Side chains at the interface of a minibinder and a hydrogenase maturation protease

A phenylalanine on a loop of the target, surrounded by aliphatic side chains from the binder, was the most distinctive residue of this site. The target was a hydrogenase maturation protease from Eubacteriales, possibly a single domain of it, and the binder was a 64-residue minibinder. All structures and outcomes described here were computed predictions, and none was measured in a laboratory.

Target sequence: MIRIIGIGNRVMGDDGVALKVLEEIQDKIKLINEDIEIIIGETDFIYCLNKINDNDFIIIVDSTCFDLKPGKVTLLSFEQARQYLNRPASQHQFSLVNIITAYRKSIKGCIIGIEVFNLDFGLNLSNVLISRFDEICNKVLNNIKNILENIEAGEYNA

Starting binder sequence: SRLVRRLWRAVDRLIRKHRRSPDDVVFANLYAELEGNIVYVRIEVYRIIPGGIQGLEPVNIILR

Predicted complex (target, then binder):
């Protein structure tokens, strides 16, 4: 089963961007493959983990703080994500990837990261992400299409 | 911001309080609401154990 999981905090500015993107493109994803489950997980990692089964392929859509251009979309393996989830030292969120690997499920997957501009408390995306929102949605959707093609070709290993 | 730093310090303290060893996986779910200039946060802490997930002491904080 292929599952797409959105992670983010809606009250911390751009940290909600993955959720808003998935909400925007979910119907387009279903047109590609109606059997894909889309999970808007927010910060409820227990809810997310309970949805995951052995032998699933997991696509995590999340925000990143890689000091890149705000709105840049990056595809990462689970291995890369564990090395590059370099949040500020005062931010101690265990990523869903770390929770999955610690739970010892046989899970393959990848992460689609969306670079943030602003993580202060607030319900709205930054103006820069708002201005690029359609571009971000298209890039995330195209990444999903490419991932699905690679799964069909047998090219993904977790 | 100062409120965001206070949030992360509180989360970090709770995780460290409950982590028993470097291999102990302790994580937090965060639930927050904004009302004006006040942030209401609930922090639910969990540990991965053999056969499941253990709920630990939750904390409610107010940031203003």
């Amino acid at each position: 089963m292929i599952r797409i999981i959105g992670i983010g905090n809606r009250v911390m500015g751009d940290d909600g961007v993955a959720l808003k993107v998935l909400e925007e493109i979910q119907d387009k994803i279903k047109l590609i493959n109606e059997d894909i489950e889309i999970i808007i997980g927010e910060t409820d990692f227990i809810y997310c983990l309970n949805k995951i089964n052995d032998n699933d392929f997991i696509i995590i859509v999340d925000s990143t703080c890689f000091d890149l251009k705000p709105g840049k979309v990056t595809l990462l393996s689970f291995e890369q994500a564990r090395q590059y989830l370099n949040r500020p030292a005062s931010q101690h969120q265990f990523s869903l990837v770390n929770i999955i690997t610690a739970y010892r499920k046989s899970i393959k997957g990848c992460i689609i990261g969306i670079e943030v501009f602003n993580l202060d408390f607030g319900l709205n995306l930054s103006n820069v992400l708002i201005s690029r929102f359609d571009e971000i949605c298209n890039k995330v959707l195209n990444n999903i299409k490419n991932i699905l093609e690679n799964i069909e070709a047998g090219e993904y290993n977790a | 911001s100062r409120l965001v730093r206070r949030l992360w310090r509180a989360v970090d303290r709770l995780i460290r309080k409950h982590r028993r060893s470097p291999d102990d996986v302790v994580f937090a779910n965060l639930y927050a609401e904004l009302e004006g200039n006040i942030v209401y946060v609930r922090i639910e802490v969990y540990r991965i154990i053999p056969g499941g997930i253990q709920g630990l002491e939750p904390v409610n904080i107010i940031l203003r």

That phenylalanine, F121, lay against the binder's helix and several of its strand residues. Elsewhere, the binder's first strand formed hydrogen bonds with target T43, D44 and F45, and reached a hydrophobic patch around target I46 and I99. Each design was compared with the parent sequence, meaning the best one up to that point.

The first design carried L30->V in the binder's first strand, where the leucine had made a backbone hydrogen bond to target T43. Predicted affinity was higher, and this became the parent sequence. Valine kept the same bond, so the contacts did not explain the gain, although a beta-branched side chain may have suited the strand better.

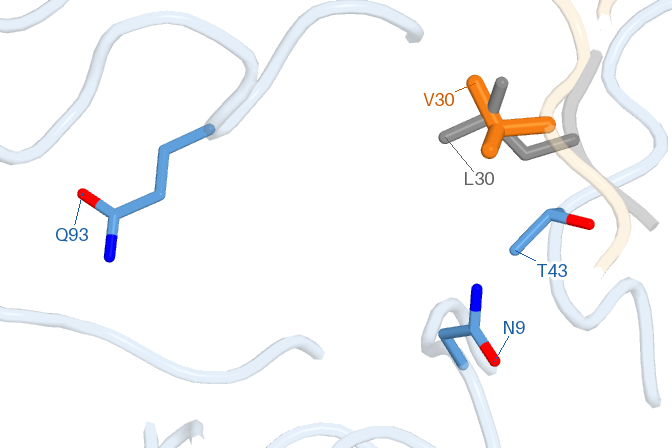
Binder L30->V beside target N9, T43 and Q93, with the old side chain in gray, the new one in orange and target residues in blue. Each close-up shows one of several predicted models, with close polar atoms joined by dashes; the text goes by what most predictions agree on, which may be fewer bonds.

Next, L3->R in the binder's helix was paired with N29->I in its first strand. L3 had rested on target F121, while N29 had lain against target D44 and hydrogen bonded to both D44 and the backbone of F45. Predicted affinity was far lower, and the binder could not be placed reliably on the target. Isoleucine's lack of side-chain hydrogen bonds was a plausible cause, but this design alone could not separate the two substitutions.

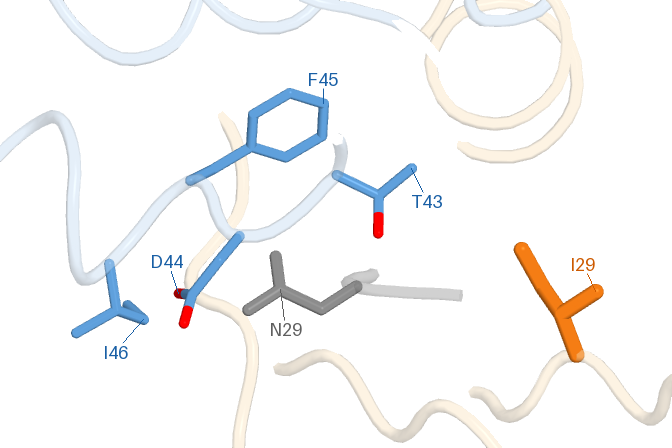
Binder N29->I, laid onto the parent's pose, with target T43, D44, F45 and I46.

V4->A shortened a binder helix residue that had touched target M12, D120 and F121. The result was a much lower predicted affinity. Alanine reached only M12, and the losses spread: binder L7 parted from target M12, and binder L34 from target F121 and G122. The valine probably helped seat this whole hydrophobic cluster.

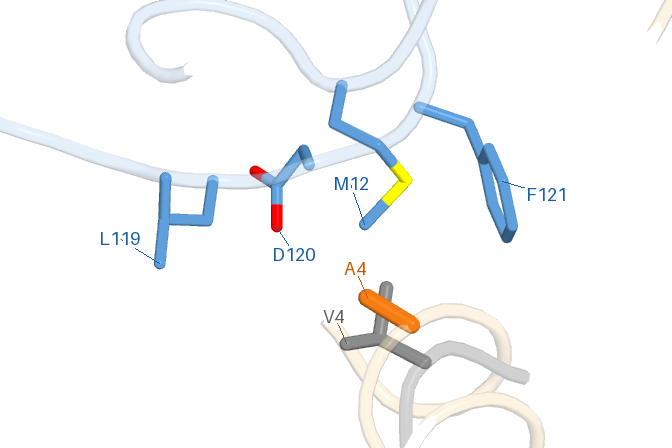
Binder V4->A with target M12, L119, D120 and F121.

Another design combined L3->R with I53->V. Binder L3 had contacted target F121, and I53, in the third strand, had contacted target I46 and Y103. Predicted affinity was about the same, so the parent sequence stayed. Both new residues kept those partners, arginine presumably through the hydrocarbon part of its side chain. Its tolerance here pointed to N29->I as the likelier cause of the earlier pair's loss.

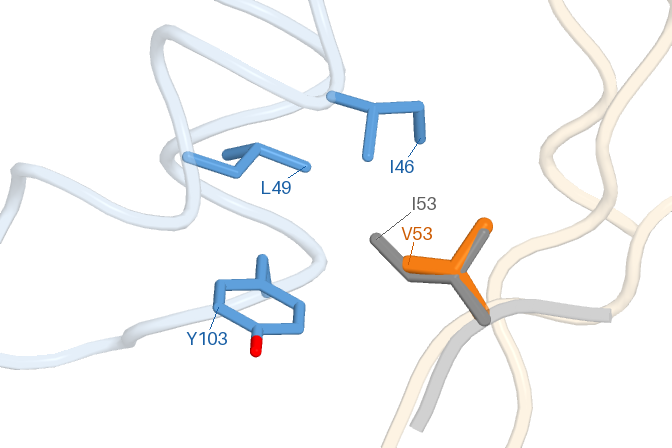
Binder I53->V with target I46, L49 and Y103.

G52->A added a methyl group in the binder's third strand, where glycine had only grazed target Y103. This left predicted affinity essentially unchanged. Alanine's contact with Y103 was just as marginal, suggesting a position at the rim of the interface, and it was not kept.

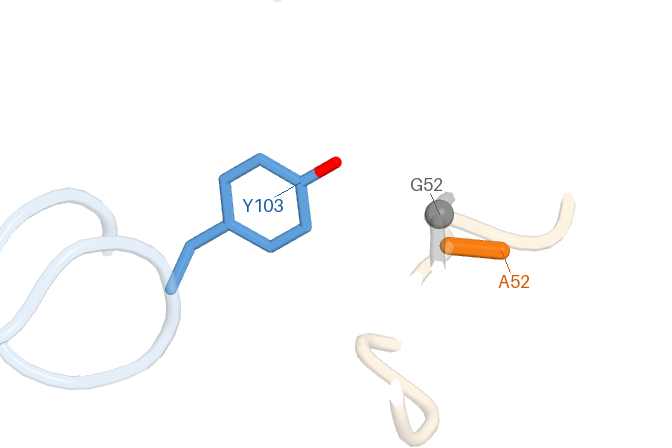
Binder G52->A near target Y103.

The binder substitutions V11->Q and F27->G came together. V11, in the helix, had leaned on target H92, and F27, in the first strand, had covered target F45, I46 and I99. Predicted affinity came out far lower. Glutamine scarcely met H92, and glycine retained only a trace of contact with I99. Binder V25 and Y46 picked up contacts with I99, but binder S1 lost its backbone hydrogen bond to target D120 and binder L7 left target M12. Removing the ring probably left a hydrophobic gap, though the helix substitution could also have contributed.

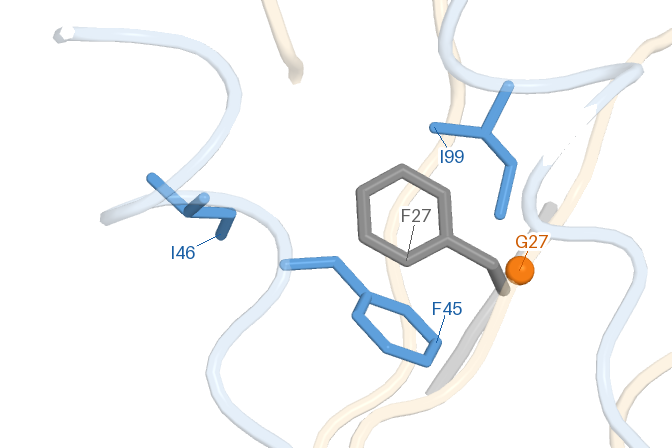
Binder F27->G with target F45, I46 and I99.

In the binder's first strand, A32->L enlarged a residue that had just brushed target V11. No appreciable change in predicted affinity followed, and alanine was retained. The leucine did reach target N9, V11, M12 and F121, so added contact alone was not enough. The cost of fitting a larger side chain may have offset the extra burial.

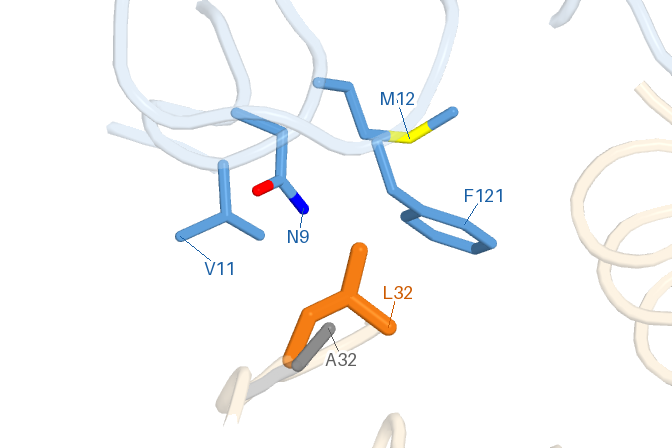
Binder A32->L with target N9, V11, M12 and F121.

F27->L put an aliphatic side chain in place of the binder ring that had spanned target F45, I46 and I99. Predicted affinity was much lower. Leucine held on to I99 alone, while binder N29 no longer packed against target D44 and binder I53 lost target Y103. This single substitution suggested that hydrophobic character was insufficient here, and that the patch needed the reach and flat face of the ring.

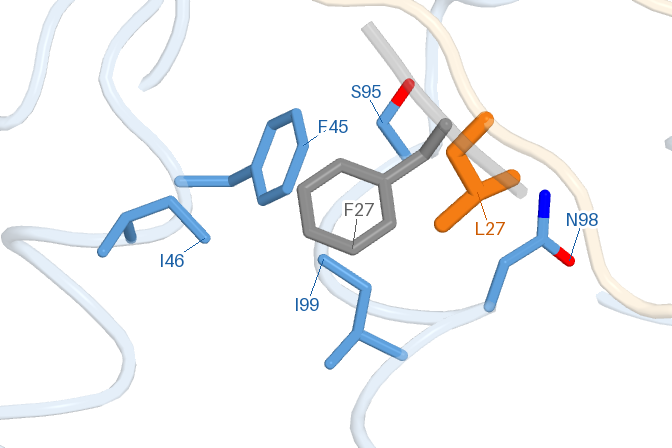
Binder F27->L with target F45, I46, S95, N98 and I99.

Further along the same strand, L34->V altered a binder residue that had nestled among target V11, F121, G122 and L123. The design had lower predicted affinity. Valine still touched V11 and F121 but was apparently too short to reach G122 and L123.

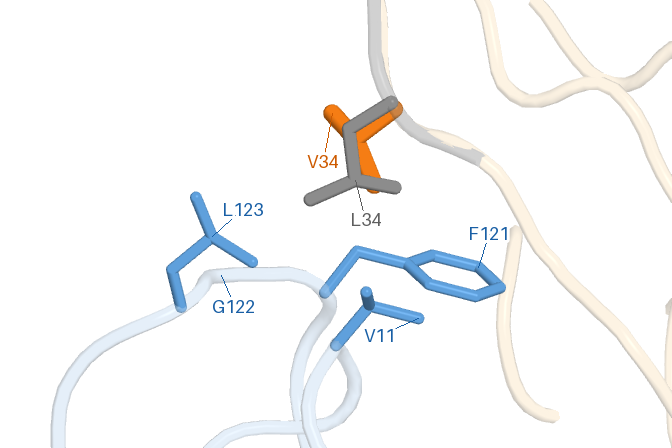
Binder L34->V with target V11, F121, G122 and L123.

G52->V placed a branched side chain where the binder's glycine had made glancing contact with target Y103. Predicted affinity held about level, and the parent sequence was unchanged. Like alanine, valine hardly engaged Y103, consistent with a position that had room to spare and little to grip.

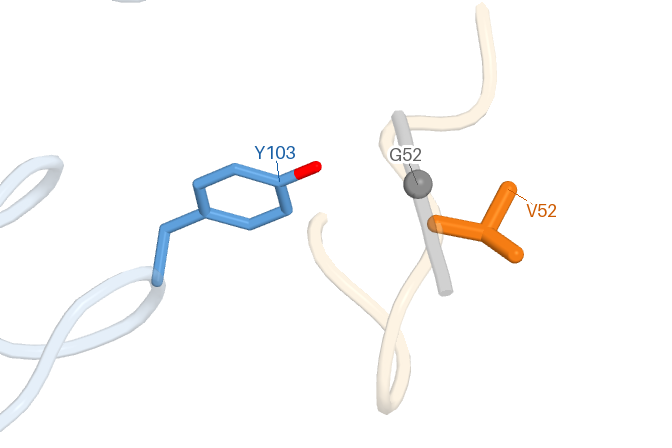
Binder G52->V near target Y103.

With L34->A, the binder leucine that had met target V11, F121, G122 and L123 became a methyl-bearing residue. Predicted affinity was far lower, and no dependable bound arrangement emerged. There were thus no new contacts to interpret, but the trend from leucine through valine to alanine suggested a growing penalty as this space emptied.

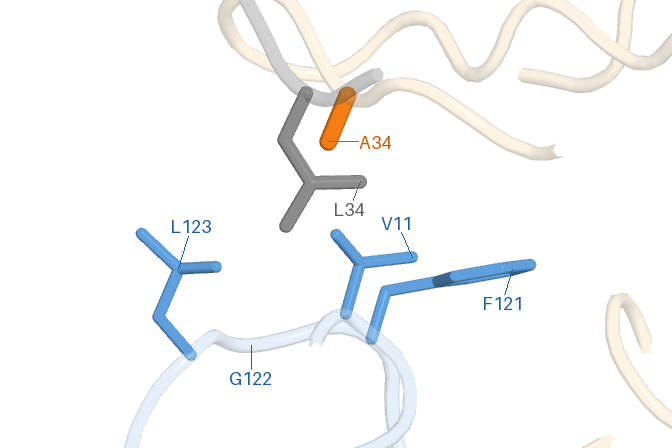
Binder L34->A with target V11, F121, G122 and L123.

N29->F exchanged the binder amide that had hydrogen bonded to target D44 and the F45 backbone for an aromatic ring. This gave a far lower predicted affinity, with the binder's placement left uncertain. Neither phenylalanine nor the earlier isoleucine could offer a polar side-chain group to these partners, which probably explained both results. Crowding may have added to the cost.

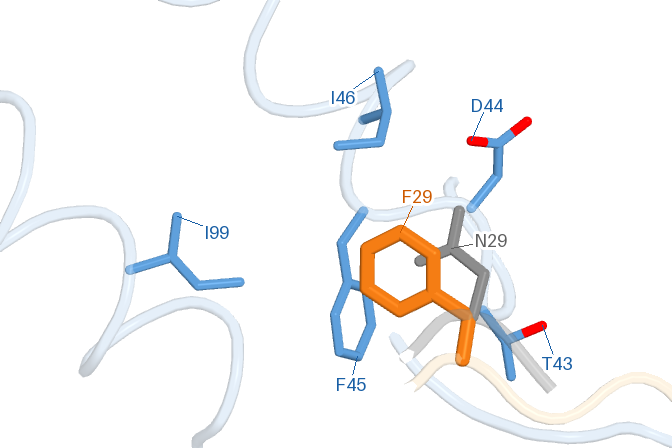
Binder N29->F with target T43, D44, F45, I46 and I99.

In the binder's helix, I15->E introduced a negative charge where isoleucine had lightly touched target H92. Predicted affinity scarcely moved, and the substitution was not carried forward. Glutamate was equally peripheral to H92, and its charge could probably remain in water.

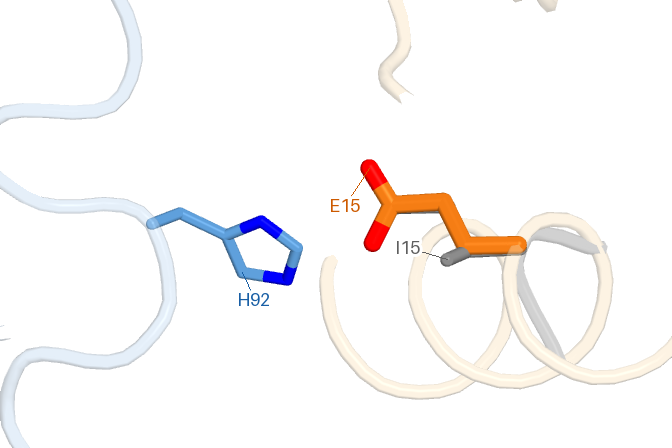
Binder I15->E near target H92.

Y46->H in the binder's second strand was combined with I53->V in its third. Both original residues had contacted target I46, and I53 had also reached target Y103. For this pair, predicted affinity was lower. Histidine and valine each stayed on I46, but valine lost Y103, and binder N29 lost its hydrogen bond to target D44. Because I53->V had been tolerated in another pair, the smaller, more polar histidine was the likelier cause, although it was never tested alone.

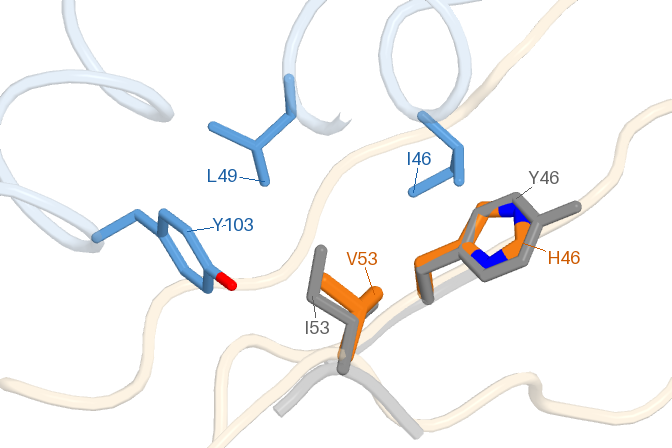
Binder Y46->H and I53->V with target I46, L49 and Y103.

Y31->F removed a hydroxyl group from the binder's first strand. The tyrosine had hydrogen bonded to target D44 in the starting design, but in the parent sequence it only skimmed T43 and D44. Higher predicted affinity made this the new parent sequence, now carrying V30 and F31. The phenylalanine packed against D44, perhaps because the ring could settle closer without a hydroxyl that needed water or a bonding partner.

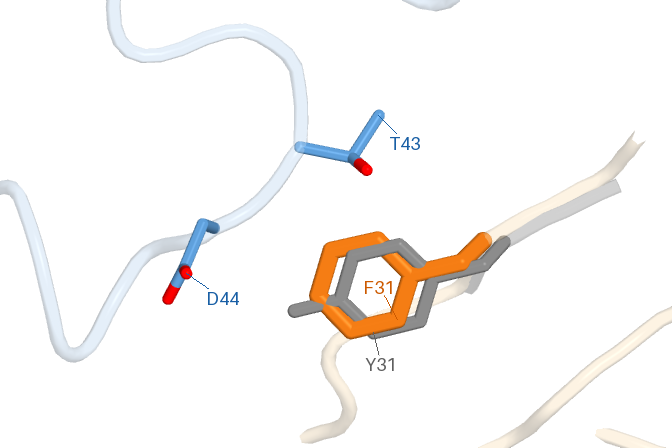
Binder Y31->F with target T43 and D44.

I53->V and P58->V both fell in the binder's third strand. I53 had lain against target I46 and Y103, whereas P58 had made no consistent contact with the target. Predicted affinity was higher, and both substitutions entered the parent sequence. V53 kept the same partners and V58 gained no steady ones, so the contacts offered no explanation. Replacing proline may have regularized the strand by restoring a backbone NH, but neither substitution could be credited alone.

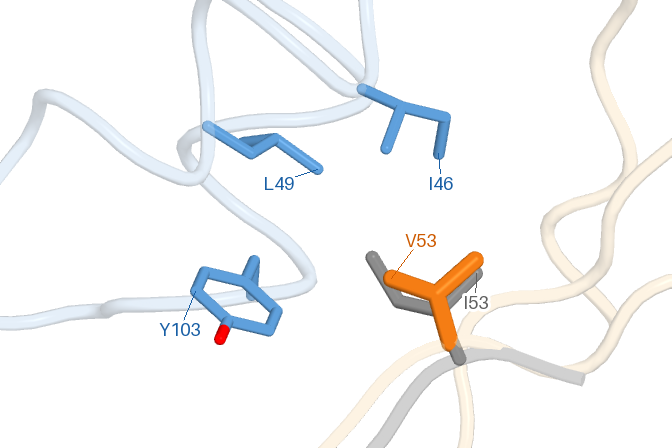
Binder I53->V with target I46, L49 and Y103.

L3->F brought an aromatic ring to the binder helix position that had rested on target F121. Predicted affinity was lower than for the parent sequence. The new ring still touched F121, leaving the cause unclear. A rigid ring may have fitted less easily than leucine or the flexible arginine seen earlier.

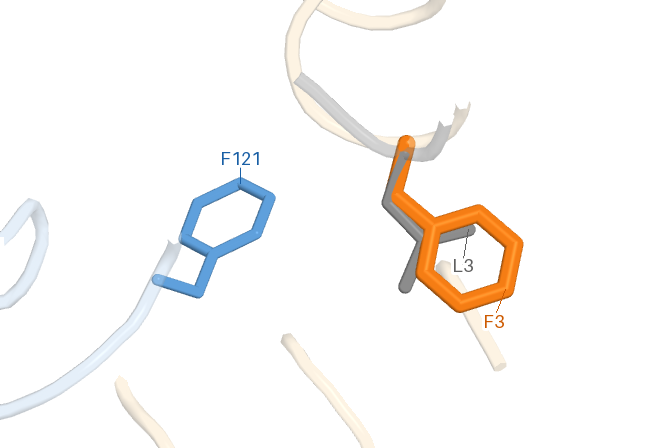
Binder L3->F beside target F121.

L34->F enlarged the binder residue that had sat among target V11, F121, G122 and L123. A lower predicted affinity resulted, and leucine was kept. Phenylalanine touched the same residues, so the difference probably lay in shape. Together with the valine and alanine designs, this suggested a space closely matched to leucine.

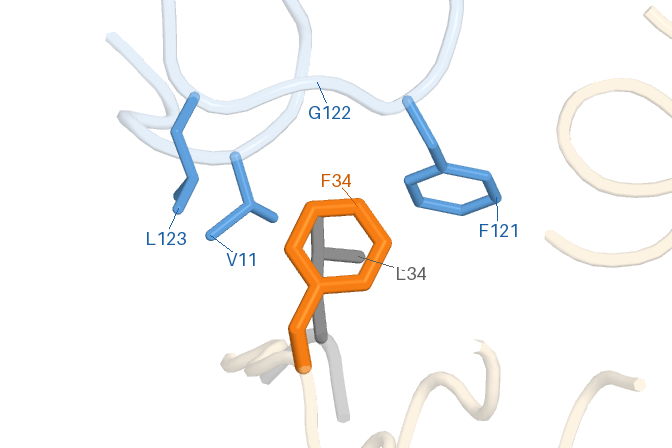
Binder L34->F with target V11, F121, G122 and L123.

The best design overall carried L30->V, Y31->F, I53->V and P58->V. Its predicted affinity was far higher than that of the starting design, and its interface was modelled with confidence.

Final binder sequence: SRLVRRLWRAVDRLIRKHRRSPDDVVFANVFAELEGNIVYVRIEVYRIIPGGVQGLEVVNIILR

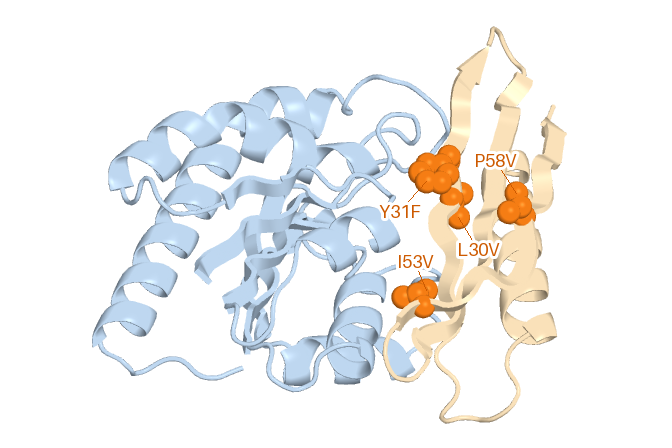
The whole final complex, with the target in pale blue, the binder in pale orange and the side chains that differ from the start as orange spheres.

Taken together, the predictions favored a binder that covered two hydrophobic patches and made polar contacts along a strand. Around target M12 and F121, they preferred well-fitted aliphatic side chains: valine at binder position 4, and leucine at 3 and 34. Against target F45, I46 and I99, they preferred phenylalanine at binder position 27, with weaker evidence for tyrosine at 46. Along target T43 to F45, they favored a hydrogen-bonding asparagine at binder position 29, valine at 30 and phenylalanine at 31. Valines at binder positions 53 and 58 were favored as a pair, while the substitutions tried at 15, 32 and 52 made little difference. The changes to avoid in the binder, on these predictions, were smaller side chains at 4, 27 or 34, phenylalanine at 3 or 34, and a hydrophobic replacement for N29.